Biochemist: The target is an HNH endonuclease from Cyanophyceae, possibly just one domain. Its sequence: MGRHPQVNQRVVLLLKRQKGICPFCRLFFRDRDLLEIDHIIPRSQGGLDEFKNLQLLHRHCHDAKSAKDSR

The starting nanobody: EVQLVESGGGLVQAGGSLRLFCAASGFDFSSSVMAWLRQAPGKRREWVALIVDNGRTAYADSVKDRFTISRDNAKNTVSLQMNSLKPEDTAIYFCARLGNSEKNLWGQGTQVTVSS

Predicted structure:
């Protein structure tokens, strides 16, 4: 998660926009949580790689959403 | 009207087992991602386990290999088998529906108390 300055910047901005809450489970992100940047509309379904189409999710939430999206 | 009703909580000795149940109604259960969350005294609610509509599961590291989530789409129920219980598992356990497109809902919870 800290490997690229633009990825870190997006995470910080998303945390601020989301008030520290994962929109999939409505729980706060905790210090040890694994996080993923997720496309609200998946790229495979025409979603654009732009900030308004991004959200930060817990990894487990991202994996669950991805499983539903692939159907 | 959407409802989630948890049951099966109680007092159990450390090392023991308990099975929680959740009855769901008022939504398309078979297409939903379901979860168990918990809240210990003085702490924020946290994720415990989830199960996707296709049966895929995921667990918090603290409960992995001790807890098993399952679902019965015919009965609209979700269950949590909890084995090898520890005092730190003491919490109110909530059944929840997850997702972005609607308000996430959880029930009133069921108390699990693990004594040492």
């Amino acid at each position: 998660m800290g490997r690229h300055p633009q990825v870190n910047q997006r995470v910080v901005l998303l945390l601020k926009r989301q008030k520290g809450i994962c929109p999939f489970c409505r729980l706060f992100f905790r210090d040890r949580d694994l996080l993923e940047i997720d496309h609200i509309i998946p790229r495979s379904q025409g979603g654009l790689d732009e900030f308004k189409n991004l959200q930060l999710l817990h990894r487990h939430c991202h994996d669950a959403k991805s499983a539903k999206d692939s159907r | 009207e959407v409802q989630l009703v948890e049951s099966g909580g109680g007092l159990v000795q450390a090392g023991g087992s308990l099975r929680l149940f959740c009855a769901a109604s008022g939504f398309d259960f078979s297409s939903s991602v379901m979860a168990w969350l918990r809240q210990a005294p003085g702490k924020r609610r946290e994720w415990v386990a989830l199960i996707v509509d296709n049966g895929r599961t995921a667990y918090a590291d603290s409960v992995k290999d001790r807890f098993t989530i399952s679902r019965d789409n015919a009965k609209n129920t979700v269950s949590l088998q909890m084995n090898s219980l520890k005092p730190e598992d003491t919490a109110i356990y909530f059944c929840a529906r997850l997702g972005n497109s609607e308000k996430n809902l959880w029930g009133q919870g069921t108390q699990v108390t693990v004594s040492s």

Where is the site?

Structural biologist: Numbering each chain sequentially, it spans the target's loop from P23 to R30, Q55 on a strand, the helical stretch from H60 to K68, and R71 beyond. All structures here are computed, and every verdict on binding is a prediction, not a measurement.

Biochemist: Take the binder edits D53Y, N100D and N104L. D53 forms a salt bridge with target K68, N100 hydrogen-bonds to target Q55, and N104 has no steady contact. Improvement or regression?

Structural biologist: A large predicted regression, with no reliable pose. Tyrosine cannot keep the salt bridge, which may contribute. The start remains the running best.

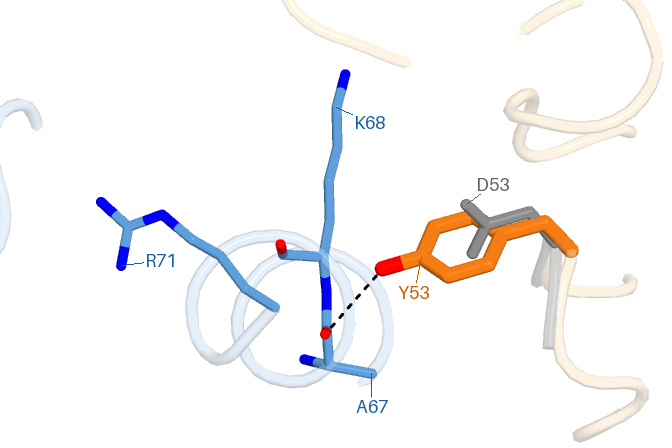
D53Y near A67, K68 and R71, with the old side chain gray, the new one orange and target residues blue. Each close-up shows one of several predicted models, with close polar atoms joined by dashes; only those that persist from model to model count as bonds in the text.

Biochemist: How do D53L, A58K and G99P affect affinity? Besides D53's bridge, binder G99 has a backbone hydrogen bond to target F24; A58 holds nothing steadily.

Structural biologist: Predicted affinity decreases. K58 pairs with target D63 and P99 packs against F24 and K68, but L53 only grazes A67. The S31–K68 and N100–Q55 hydrogen bonds also go, and the losses probably outweigh the gains.

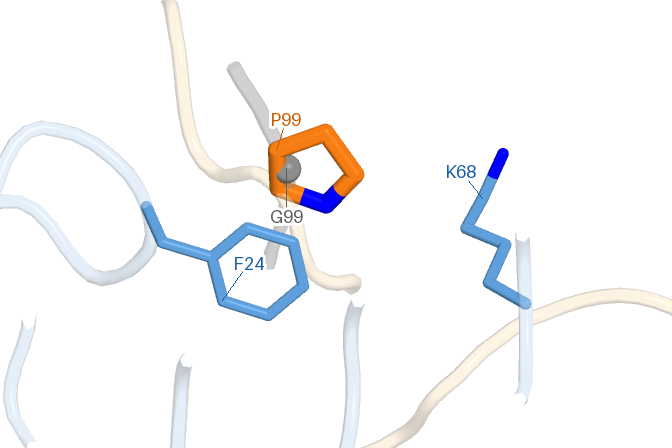
G99P with target F24 and K68.

Biochemist: Do S31D, D53E and T57P improve or spoil binding? Binder S31 has a backbone hydrogen bond to K68, D53's partner; T57 has no steady contact.

Structural biologist: They spoil it in the prediction. Yet E53 keeps the bridge, and D31 adds bridges to K68 and R71. P57 stays uninvolved, so the contacts don't explain the drop.

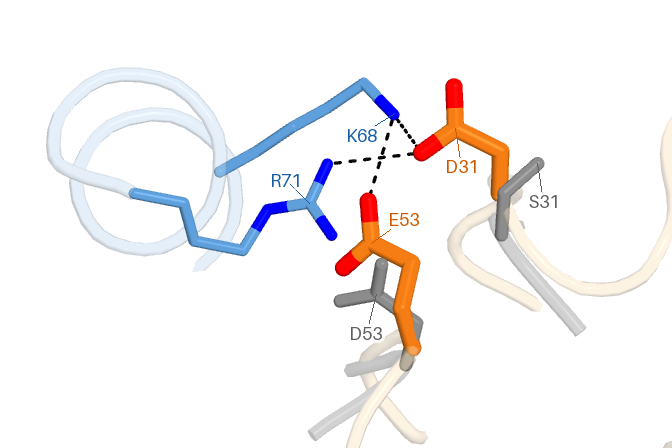
D53E and S31D with target K68 and R71.

Biochemist: Are L50T, V52Q and N100H a step forward or back? In CDR2, L50 rests on target H60 and A64, and V52 on A64; N100 bonds to Q55.

Structural biologist: A long step back, with no dependable pose predicted. Polar replacements may suit that small hydrophobic patch poorly.

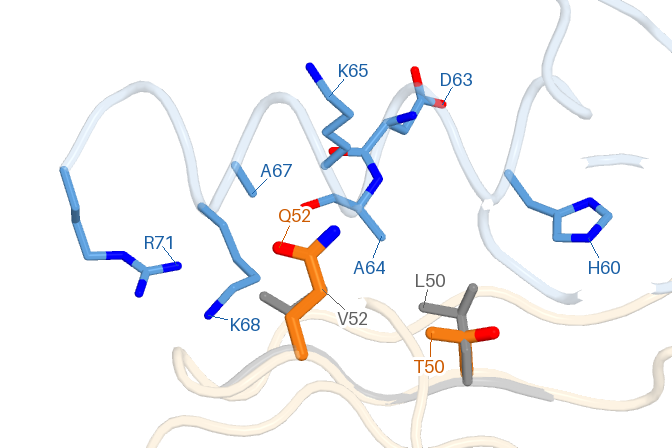
V52Q and L50T, laid onto the earlier pose, near target H60, A64 and K68.

Biochemist: What do L98W and N104Q do to affinity? L98, in CDR3, packs against target F24 and C25; N104 is unengaged.

Structural biologist: Computed affinity falls sharply, and the pose is uncertain. Tryptophan may be too bulky against that loop.

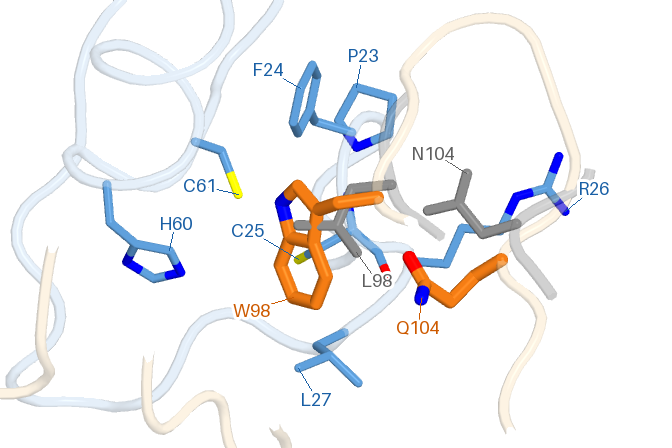
L98W and N104Q near target F24, C25 and R26.

Biochemist: Do L50F and N104D help or hurt? They replace the leucine on H60 and A64 and the unengaged asparagine.

Structural biologist: They hurt badly in the prediction, leaving no trustworthy pose. A rigid ring might fit the helix less well than leucine.

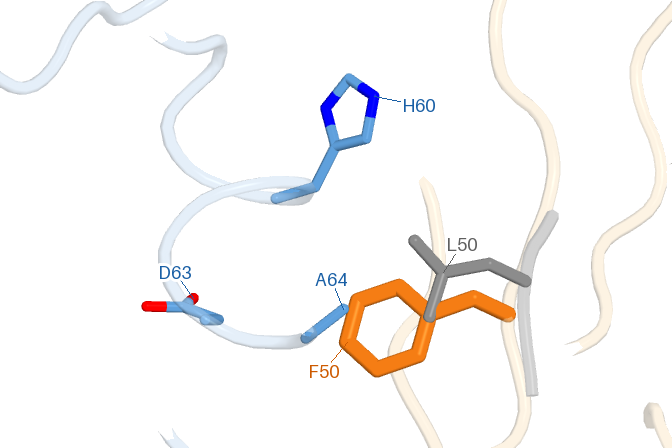
L50F with target H60, D63 and A64.

Biochemist: Is G99I with N104D better or worse? The glycine's backbone bonds to F24, while N104 holds nothing.

Structural biologist: Predicted to be far worse, without a convincing pose. A branched side chain could hinder the close backbone approach, though N104D may share the blame.

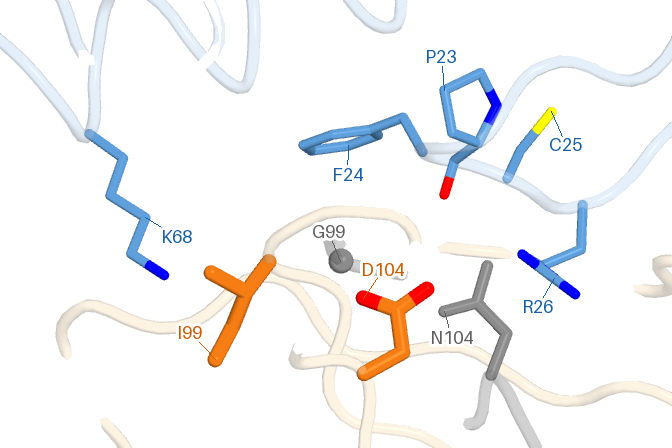
G99I and N104D near target F24, R26 and K68.

Biochemist: Evaluate V52S, A58P and N104K. Of the old residues, only V52 has a steady partner, A64.

Structural biologist: Predicted affinity decreases. S52 lets go of A64, although binder V33 now reaches it; P58 brushes H60 and K104 stays free. Losing valine's packing is a plausible cause.

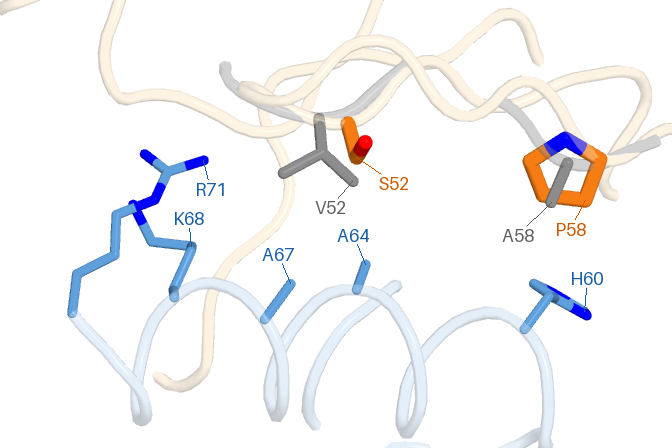
V52S and A58P near target H60 and A64.

Biochemist: Do S31K and L50F improve or spoil things? S31 bonds to K68, and L50 sits on H60 and A64.

Structural biologist: They spoil predicted binding severely, and no pose is secure. Phenylalanine is again suspect, and lysine could be repelled by K68 and R71.

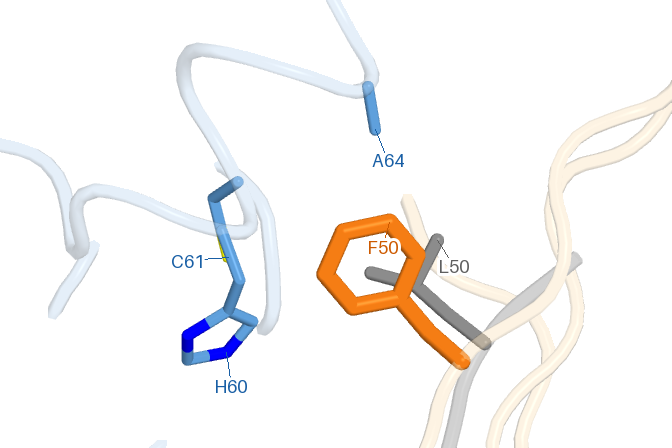
L50F with target H60, C61 and A64.

Biochemist: R56 in CDR2 only grazes target A67, and N104 has no steady contact. Is R56K with N104P an improvement or a regression?

Structural biologist: A predicted improvement, so both edits carry forward into the running best. K56 still grazes A67 and P104 has no steady partner, so their contacts don't explain it. Proline might stiffen CDR3 helpfully.

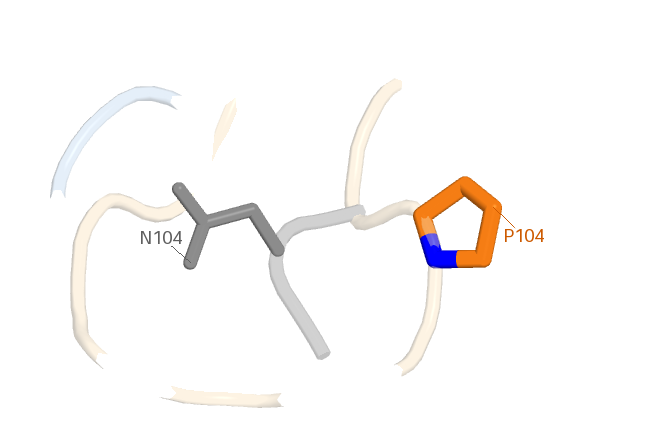
N104P with the two binders superimposed and no target residue close enough to draw.

Biochemist: On that design, how do L98N and K103H affect affinity? L98 lies against F24 and C25, and K103 skims target R26.

Structural biologist: Predicted affinity drops steeply, with no reliable pose. Asparagine may be too short to cover F24 and C25.

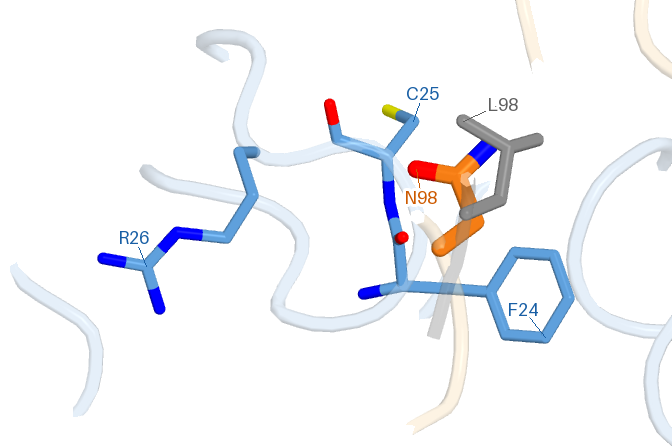
L98N with target F24, C25 and R26.

Biochemist: Do N100W, K103D and L105D help or hurt? N100 bonds to Q55, K103 skims R26, and L105 has no steady contact.

Structural biologist: They hurt predicted binding. None of the new residues engages the target steadily, and the lost Q55 bond is a likely cost.

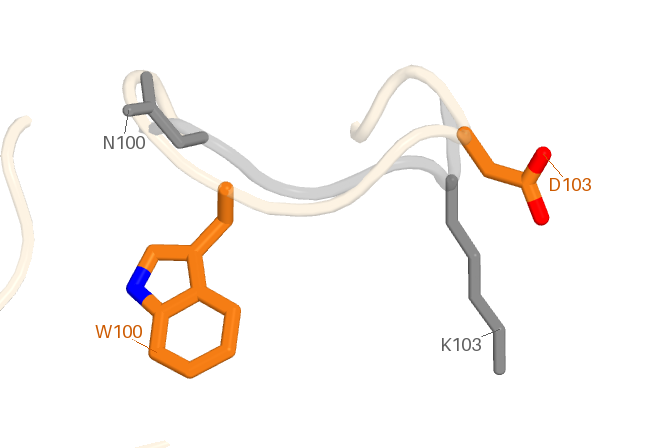
N100W and K103D with the two binders superimposed and no target residue close enough to draw.

Biochemist: V52 packs on A64, and D53 now bridges both K68 and R71. Are V52T and D53E a gain or a loss?

Structural biologist: A predicted loss. T52 still meets A64, while E53 touches both basic residues but bridges only R71. Glutamate's extra length may fit less well, or threonine's hydroxyl may be unwelcome.

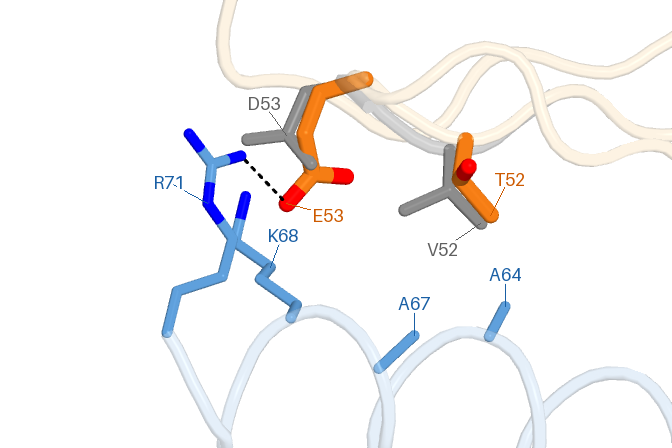
D53E and V52T near target A64, K68 and R71.

Biochemist: What happens to affinity with L50Y and S101Q? L50 covers H60 and A64; S101 lightly touches R26.

Structural biologist: Computed affinity decreases greatly. Y50 keeps both partners, but V33 loses F24 and Q101 has no steady contact. The larger ring may nudge the binder out of place.

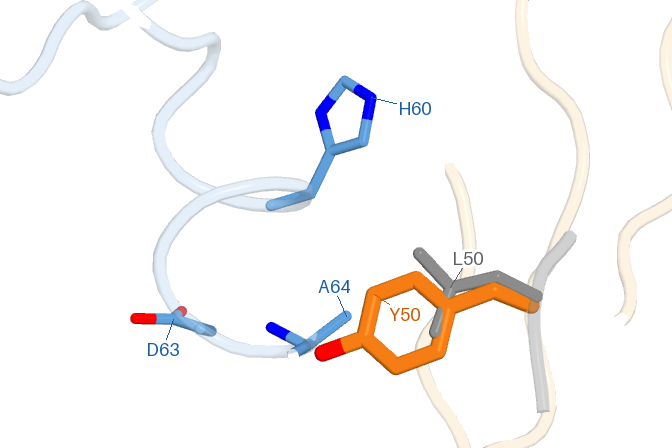
L50Y with target H60, D63 and A64.

Biochemist: Do L98Q, S101R and L105E improve or spoil binding? L98 packs on F24 and C25, S101 brushes R26, and L105 is unengaged.

Structural biologist: They improve it in the prediction, and all join the running best. Q98 keeps the packing, R101 makes a backbone hydrogen bond to R26, and E105 stays free. Binder N100 also gains P23, and W106 gains L27. CDR3 seems to settle more snugly on the loop, though no single edit can be credited.

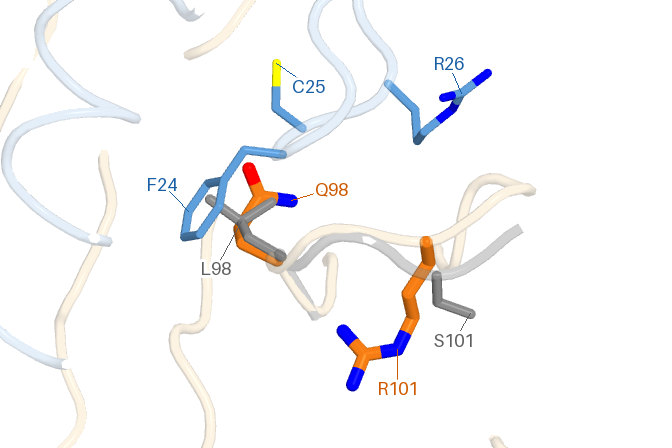
L98Q and S101R with target F24, C25 and R26.

Biochemist: Are D53E and R101E an improvement or a regression? D53 bridges K68 and R71, and R101 has that bond to R26.

Structural biologist: A large predicted regression, with no dependable pose. Every variant with D53E has lost ground, but the charge reversal at 101 could also matter.

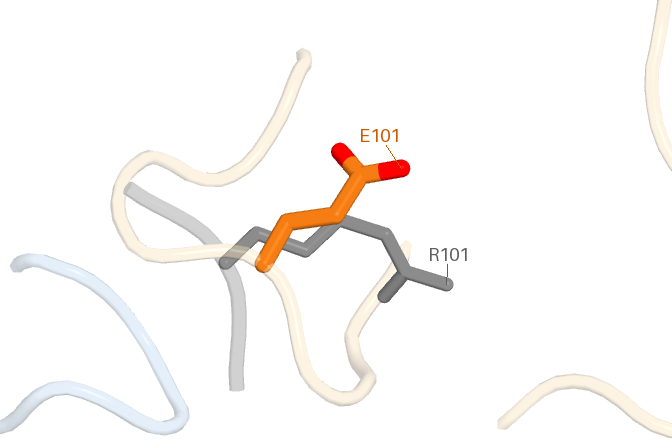
R101E laid onto the earlier pose, with no target residue close enough to draw.

Biochemist: Which design is best overall?

Structural biologist: The one carrying R56K, L98Q, S101R, N104P and L105E. It is predicted to bind far better than the start, with moderate confidence in its interface, where P104 now packs on R26. Its sequence: EVQLVESGGGLVQAGGSLRLFCAASGFDFSSSVMAWLRQAPGKRREWVALIVDNGKTAYADSVKDRFTISRDNAKNTVSLQMNSLKPEDTAIYFCARQGNREKPEWGQGTQVTVSS

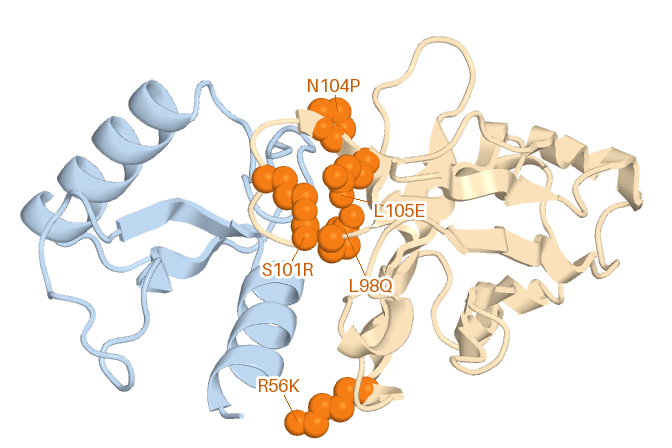
The final complex, with the target pale blue, the binder pale orange and changed side chains as orange spheres.

Biochemist: So what does this target want from a binder?

Structural biologist: Edits came in groups, so these preferences are inferred. Against the target's helix, the predictions favor modest aliphatic side chains, L50 and V52, with the short, acidic D53 facing K68 and R71 and S31 bonding to K68. Along the target's loop, they favor a medium-length, flexible side chain at 98, glycine at 99 and asparagine at 100, which reaches Q55, with R101 and P104 beside R26.

The remaining support is untested: V33 on F24 and K68, and the framework's L37, R45 and W106 on L27, R44 on F28, E46 paired with R30, and W47 on H60.

The predictions disfavor aromatics at 50, polar residues at 50 or 52, tryptophan or asparagine at 98, and the replacements tried at 31, 53, 99 and 100. Extra salt bridges were no guarantee of better predicted binding.